# Minibinder design against a Mycobacteriaceae restriction endonuclease

The target is a restriction endonuclease from Mycobacteriaceae, or possibly one domain of it.

Target sequence: MMRESAADRRFWRLGAALAGVAGVLTLVATHRNMLWAGLIADAVLFAAWAGLPYWVEARRAARYVRSGLRDIDAMTGDDFESYVAAKLRGAGYRVAMTRATGDFGVDLIARKGKERLAVQCKRHGRRVGAAAVQQVVAGSLLHGCTSTMVVSNQEFTPAAVQLAHVHACELVGRDRLPSWARR

Starting binder sequence: SEIERLEEELDEKAWEYIKLLKELEKAGGKDRAEIIKKMREVAKVFNKLLKELEKAEREEAAQ

Structure prediction before any mutation:
């Protein structure tokens, strides 16, 4: 069930107010046979209002993608989680952060269609081991996820790769990270 | 460091578990019970080390 916040209500109320103003402008235009101009203006305002949240998120995602690996290595863990969330949102996922209480090895939950993906984000100074794989797999059970993923700015150890294969856990490492964003 | 040591130990136990899993796929009859017993012991040690790692990571993050 979708939950609307007070900010969401103000967003919809702003949309309604803009529709009202556009309606008045359309009525004024009818006497001069300008009805098509009014309808076009209404369509433009609605498209801008409806598209603005998506455009802002798309520009944020594009900025992170163009930053490249050196900027990723300089990120804090929280910034890395936001970067990964932005990439998943760009791929069409609805992403929720889970850090408010009890991590259980899952930093993000991403949903698209029937898929409920548990994601652990590891910004590391060294290769990521089997622990990260087991943590996300265990945490996915607690969150009722259908699939699991570990994302890192580093490579994975051979043990992590084999354990991920056993659990069907997707690994996104240093060499895949830039191209992964272009899906 | 302790986190690095724990991560290495966890990788070693993951290899042991995967090796036993492959042995189980080949085994028949009574050999399967012994392999399953070894797998439980490896998983128990792995989970203990994982809890130690999680504690160490929480303590480092709190600093």
């Amino acid at each position: 069930m979708m939950r609307e916040s007070a900010a969401d209500r103000r967003f919809w109320r702003l949309g309604a107010a803009l529709a009202g103003v556009a309606g008045v402008l359309t009525l004024v235009a009818t006497h001069r046979n300008m009805l098509w101009a009014g309808l076009i203006a209404d369509a433009v305002l609605f498209a801008a209002w409806a598209g603005l949240p998506y455009w802002v998120e798309a520009r944020r995602a594009a900025r992170y993608v163009r930053s490249g690996l050196r900027d990723i290595d300089a990120m804090t863990g929280d910034d890395f989680e936001s970067y990964v969330a932005a990439k998943l949102r760009g791929a069409g996922y609805r992403v929720a952060m889970t850090r408010a209480t009890g991590d259980f090895g899952v930093d993000l939950i991403a949903r698209k269609g029937k898929e409920r993906l548990a994601v652990q984000c590891k910004r590391h100074g060294r290769r990521v081991g089997a622990a990260a794989v087991q943590q996300v797999v265990a945490g996915s059970l607690l969150h009722g996820c259908t699939s699991t993923m570990v994302v890192s700015n580093q490579e994975f150890t051979p043990a992590a790769v084999q354990l991920a294969h056993v659990h069907a856990c997707e690994l996104v490492g240093r060499d895949r990270l830039p191209s992964w964003a272009r899906r | 460091s302790e986190i690095e040591r724990l991560e290495e130990e966890l990788d070693e136990k993951a290899w042991e578990y995967i090796k036993l899993l492959k042995e189980l796929e080949k085994a028949g009859g009574k050999d399967r019970a012994e392999i399953i017993k070894k797998m439980r012991e490896v998983a128990k040690v792995f989970n203990k080390l994982l809890k130690e790692l999680e504690k160490a990571e929480r303590e480092e993050a709190a600093q």

All structures and changes in binding described here are computed predictions, not laboratory measurements.

Trial 1. The edit is Glu9 to Met, in the binder's first helix, where the glutamate has no lasting contact with the target. Predicted binding is essentially unchanged, and the starting design remains the parent sequence, on which further edits are made. Methionine finds no partner either, so the position probably lies outside the interface.

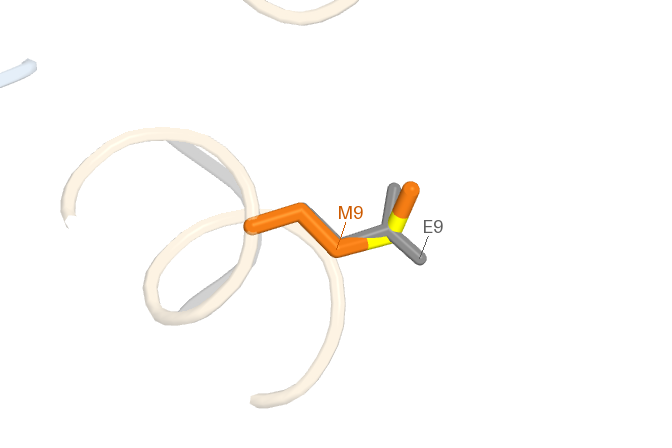
Glu9 to Met, with the old side chain gray and the new one orange; target residues, blue in close-ups, are too distant to be drawn here. In every panel, a dashed line is a polar contact in that particular model; some don't hold up in repeat predictions, and the text doesn't count them.

Trial 2. Three edits come together: Glu4 to Pro, Asp11 to Glu and Glu57 to Pro. Glu4 and Glu57 form salt bridges with the target's Arg126 and Lys122, respectively. Asp11 hydrogen-bonds to target Thr157 and the Ala130 backbone, and rests against Ala159. The variant comes out far behind in the prediction and is dropped. It has no reliable placement on the target. Proline may disrupt both helices, and the longer glutamate may overshoot Asp11's partners, but these effects cannot be separated.

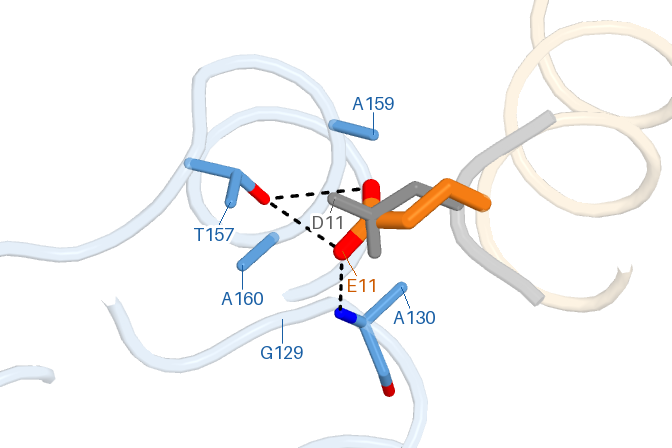
Asp11 to Glu, with target residues including Ala130, Thr157 and Ala159.

Trial 3. The edits are Ala14 to Met, Phe46 to Leu and Glu57 to Asp. Ala14 grazes target Ala130 and Ala159, while in the second helix Phe46 lies against target Gln134 and Glu57 pairs with Lys122. The modelled interface deteriorates sharply, so the parent sequence stays. No dependable binding mode emerges. Methionine may crowd a tight space, or the shorter leucine and aspartate may fail to reach their partners.

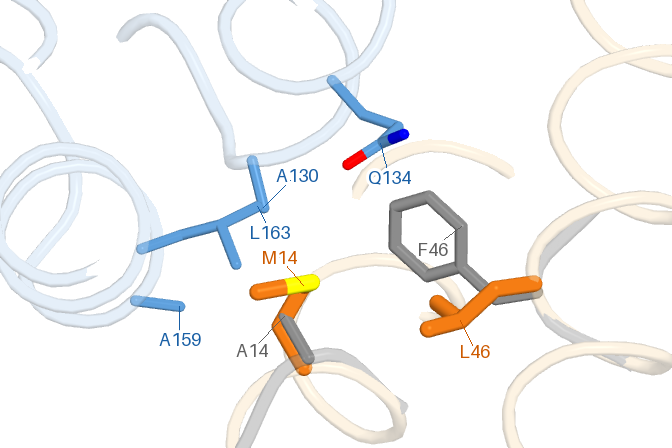
Ala14 to Met and Phe46 to Leu, overlaid on the parent's pose beside target Ala130, Gln134, Ala159 and Leu163.

Trial 4. Leu50 to His alters a second-helix residue nestled against Ala131, Gln134 and Gln135 on a target helix. The edit is expected to reduce affinity and is not kept. The binder's position becomes uncertain, perhaps because a rigid, polar ring fits this surface less well than a branched hydrocarbon.

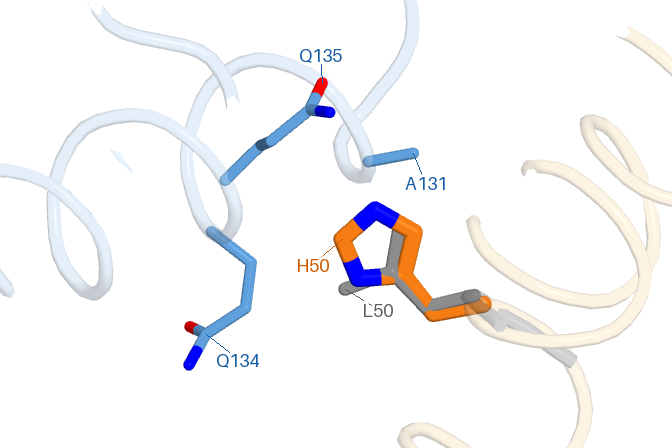
Leu50 to His, beside target Ala131, Gln134 and Gln135.

Trial 5. This trial combines Trp15 to Leu, Leu21 to Tyr and Leu53 to Phe. Trp15 covers target Pro158, Ala159 and Gln162, Leu21 meets Val166, and Leu53 just reaches Ala131. Predicted binding is stronger, and the variant becomes the parent sequence. Leu15 retains only Ala159, Tyr21 has no stable contact, and Phe53 settles against Ala131. Elsewhere, binder Glu7 now lies against target Gly129 and hydrogen-bonds to its backbone. Less bulk at 15 and more at 53 may seat the helices better, though no single edit can be credited.

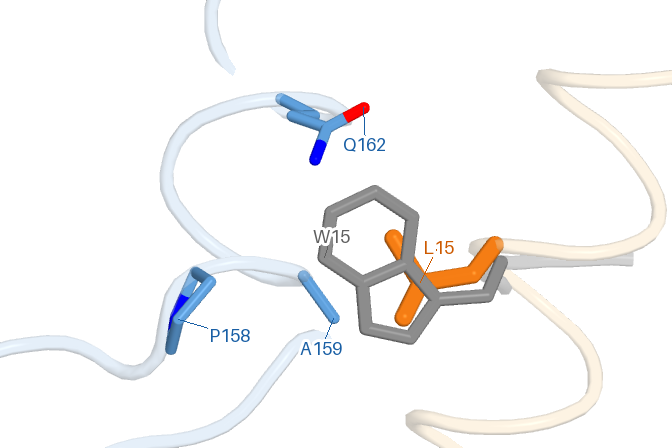
Trp15 to Leu, beside target Pro158, Ala159 and Gln162.

Trial 6. Glu7 to Lys reverses a charge facing a target loop, where the glutamate forms a salt bridge with Arg126 and a hydrogen bond with the Gly129 backbone. Predicted binding is much weaker, and Glu7 stays. Lysine hydrogen-bonds to the backbone of target Arg127 but brings its positive charge near Arg126, probably turning attraction into repulsion.

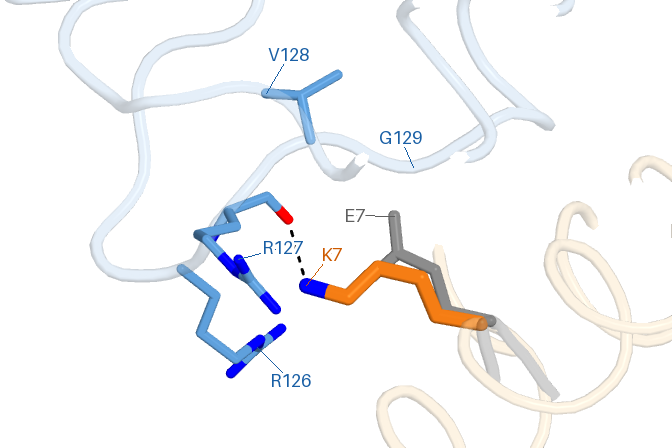
Glu7 to Lys, beside target Arg126, Arg127, Val128 and Gly129.

Trial 7. Ala14 to Leu, Leu15 to Asn and Glu57 to Asp are made together. Ala14 brushes target Ala130 and Leu163, Leu15 sits on Ala159, and Glu57 pairs with Lys122. The combination is expected to hurt badly and is discarded. No trustworthy complex is predicted. Crowding at 14, lost hydrophobic contact at 15 and shorter reach at 57 are all plausible causes.

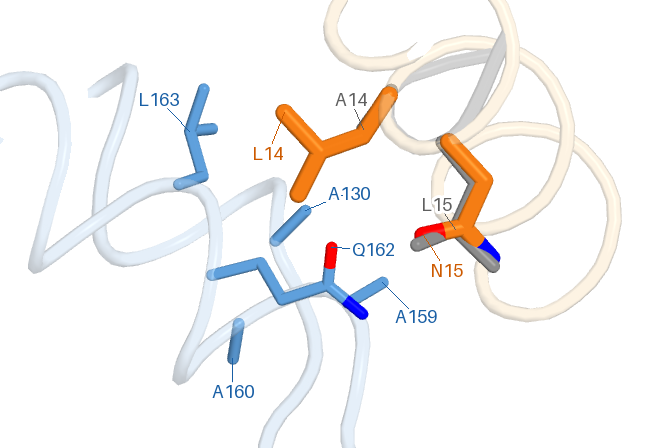
Ala14 to Leu and Leu15 to Asn, overlaid on the parent's pose near target Ala130, Ala159, Gln162 and Leu163.

Trial 8. Phe46 to Tyr adds a hydroxyl to the ring lying against target Gln134. The modelled interface deteriorates greatly, and Phe46 is retained. The binder can no longer be placed with confidence. The hydroxyl may lack room, or be buried without a hydrogen-bond partner.

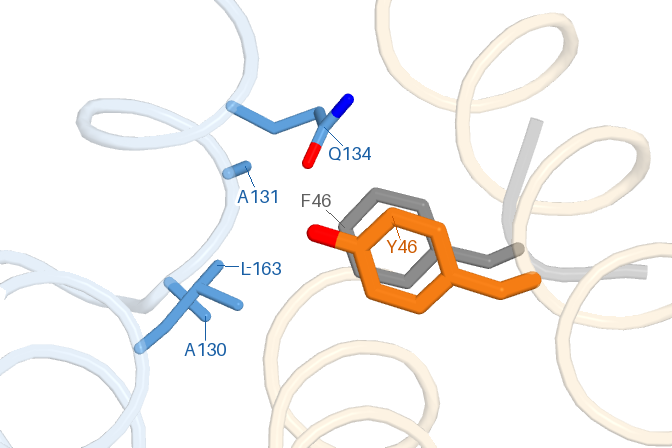
Phe46 to Tyr, among target Ala130, Ala131, Gln134 and Leu163.

Trial 9. Ala43 to Met lengthens a second-helix residue with no persistent target contact. The variant comes out ahead in the prediction, and Met43 joins the parent sequence. The methionine only skims target Gln134, so the contacts do not really explain the gain.

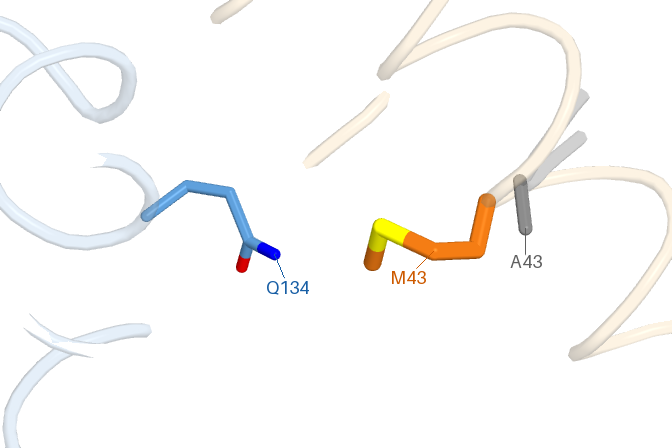
Ala43 to Met, near target Gln134.

Trial 10. Ile18 to Lys changes a first-helix residue that presses on target Gln162 and Leu163. It is expected to reduce affinity severely, leaving the parent sequence as it is. The prediction yields no convincing arrangement of the pair. A long, charged side chain is probably hard to accommodate beside hydrophobic Leu163.

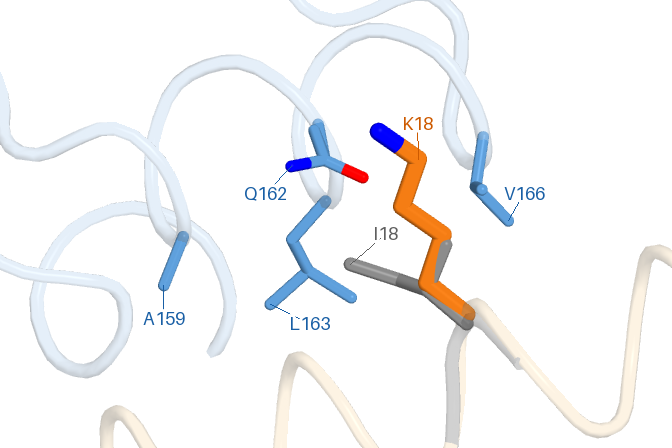
Ile18 to Lys, overlaid on the parent's pose beside target Ala159, Gln162, Leu163 and Val166.

Trial 11. The edits are Ile3 to Arg, Leu15 to Tyr and Phe46 to Tyr. Ile3 lightly touches target Arg126, Leu15 covers Ala159, and Phe46 now meets both Ala130 and Gln134. This variant falls far behind in the prediction and is set aside. Its docking is uncertain. Tyr46 could suffice to explain this, given trial 8, although repulsion from Arg126 or bulk at 15 may contribute.

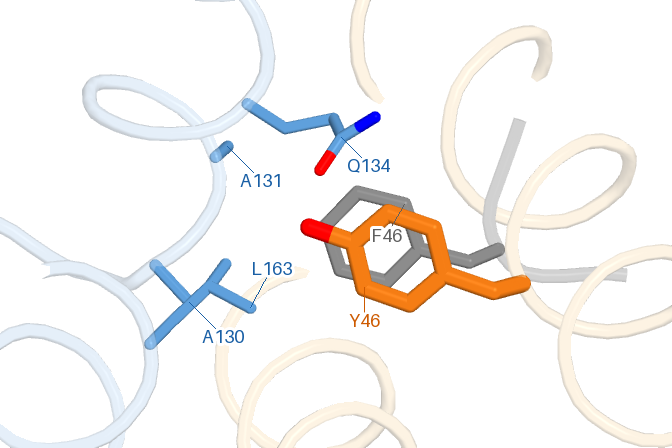
Phe46 to Tyr, one edit of this trial, with target Ala130, Ala131, Gln134 and Leu163.

Trial 12. Ile18 to Ala shortens the side chain facing target Gln162 and Leu163. The modelled interface improves, and the edit is carried forward. Ala18 still meets Gln162, while binder Ala14 now fits against Leu163 and binder Leu15 reaches Gln162. A small side chain seems to let the helices draw closer, which would also fit the result with lysine.

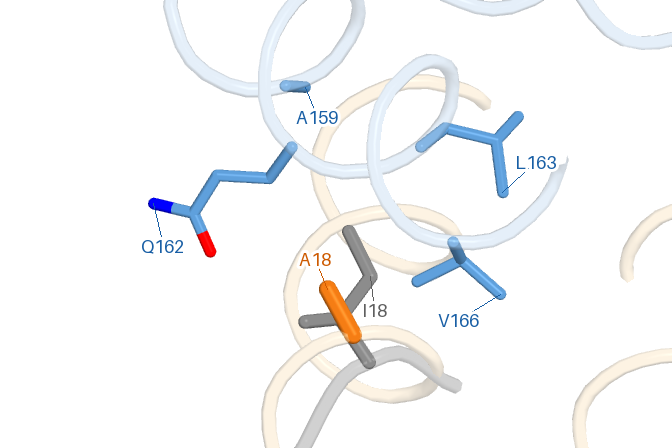
Ile18 to Ala, beside target Ala159, Gln162, Leu163 and Val166.

Trial 13. Tyr21 to Phe removes the hydroxyl from a ring that by now rests on target Val166. The prediction is about level with that for the parent sequence, which keeps Tyr21. Phenylalanine makes the same contact, suggesting that the hydroxyl matters little.

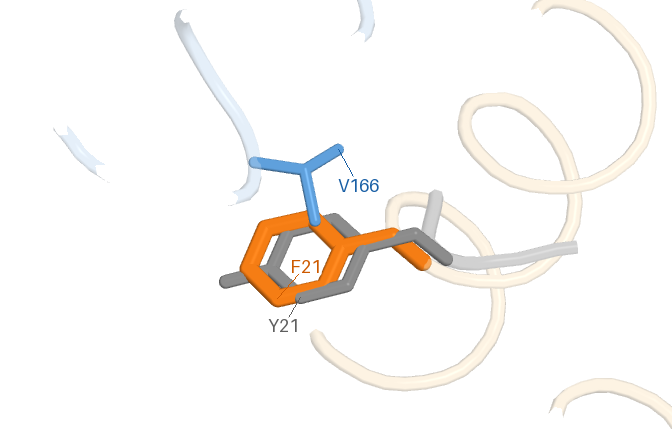
Tyr21 to Phe, beside target Val166.

Trial 14. Lys13 to Arg, Tyr21 to Phe and Lys22 to Glu all fall in the first helix. Lys13 has no regular target partner, Tyr21 leans on target Val166, and Lys22 grazes Gln162. Expected affinity hardly moves, and none of the edits is adopted. Phe21 keeps the Val166 contact, while Arg13 and Glu22 hold none, so positions 13 and 22 appear peripheral.

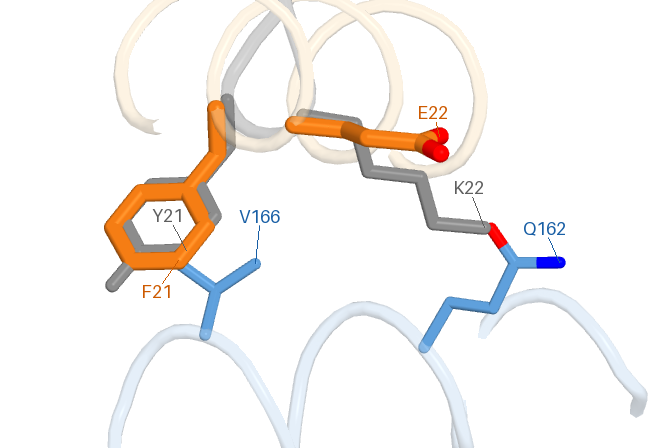
Tyr21 to Phe and Lys22 to Glu, near target Gln162 and Val166.

Trial 15. Tyr17 to His replaces a first-helix ring lying across target Leu163 and Val166. Predicted binding is far weaker, so Tyr17 remains. Histidine makes only glancing contact with both, and is probably too small and polar to cover this hydrophobic patch.

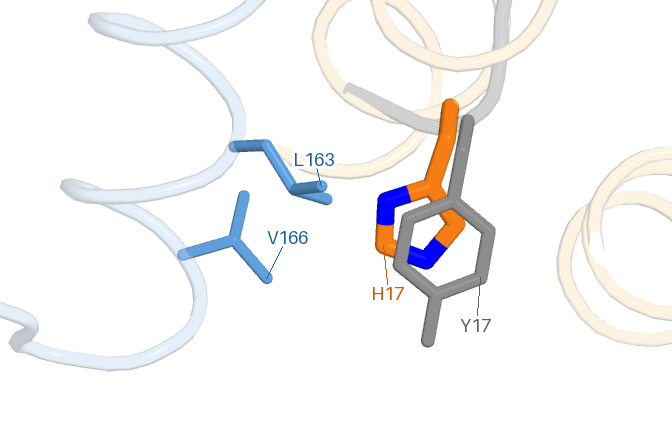
Tyr17 to His, beside target Leu163 and Val166.

The best design is the parent sequence from trial 12, carrying Trp15 to Leu, Ile18 to Ala, Leu21 to Tyr, Ala43 to Met and Leu53 to Phe. It comes out far ahead of the start in the prediction, with a confidently modelled interface.

Final binder sequence: SEIERLEEELDEKALEYAKLYKELEKAGGKDRAEIIKKMREVMKVFNKLLKEFEKAEREEAAQ

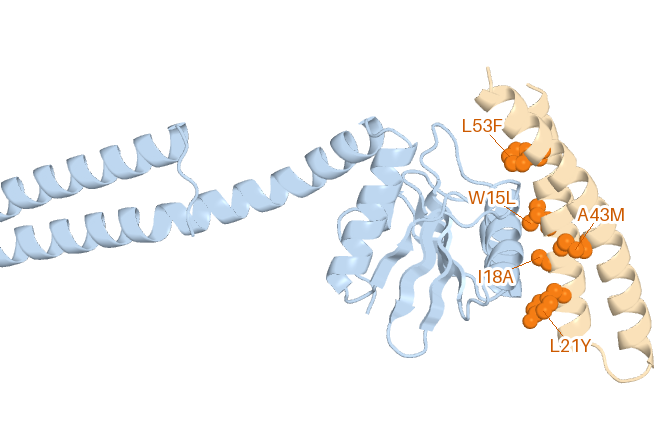
The final complex, with the target pale blue, the binder pale orange and side chains that differ from the start as orange spheres.

The predictions favor a binder that fits closely against two helical patches of the target. Facing target Ala159, Gln162, Leu163 and Val166, they favor a small residue at binder position 18 and a large aromatic ring at 17, with Tyr or Phe serving equally at 21. Small Ala14 and hydrophobic Leu15 also appear suitable, though these positions are only edited in combinations. Facing target Ala130, Ala131, Gln134 and Gln135, the favored design presents nonpolar Phe46, Leu50 and Phe53, and its Glu54 hydrogen-bonds to Gln135. Met is preferred to Ala at binder position 43, for unclear reasons.

Binder Asp11 bridges the patches, its short acidic side chain hydrogen-bonding to target Thr157 and the Ala130 backbone. Glu is favored over Lys at binder position 7, near target Arg126, although it is not among the final design's main contacts. The predictions also argue against Lys at 18, His at 17 or 50, and Tyr at 46. With less certainty, they disfavor bulk at 14, Asp at 57 and prolines within the helices.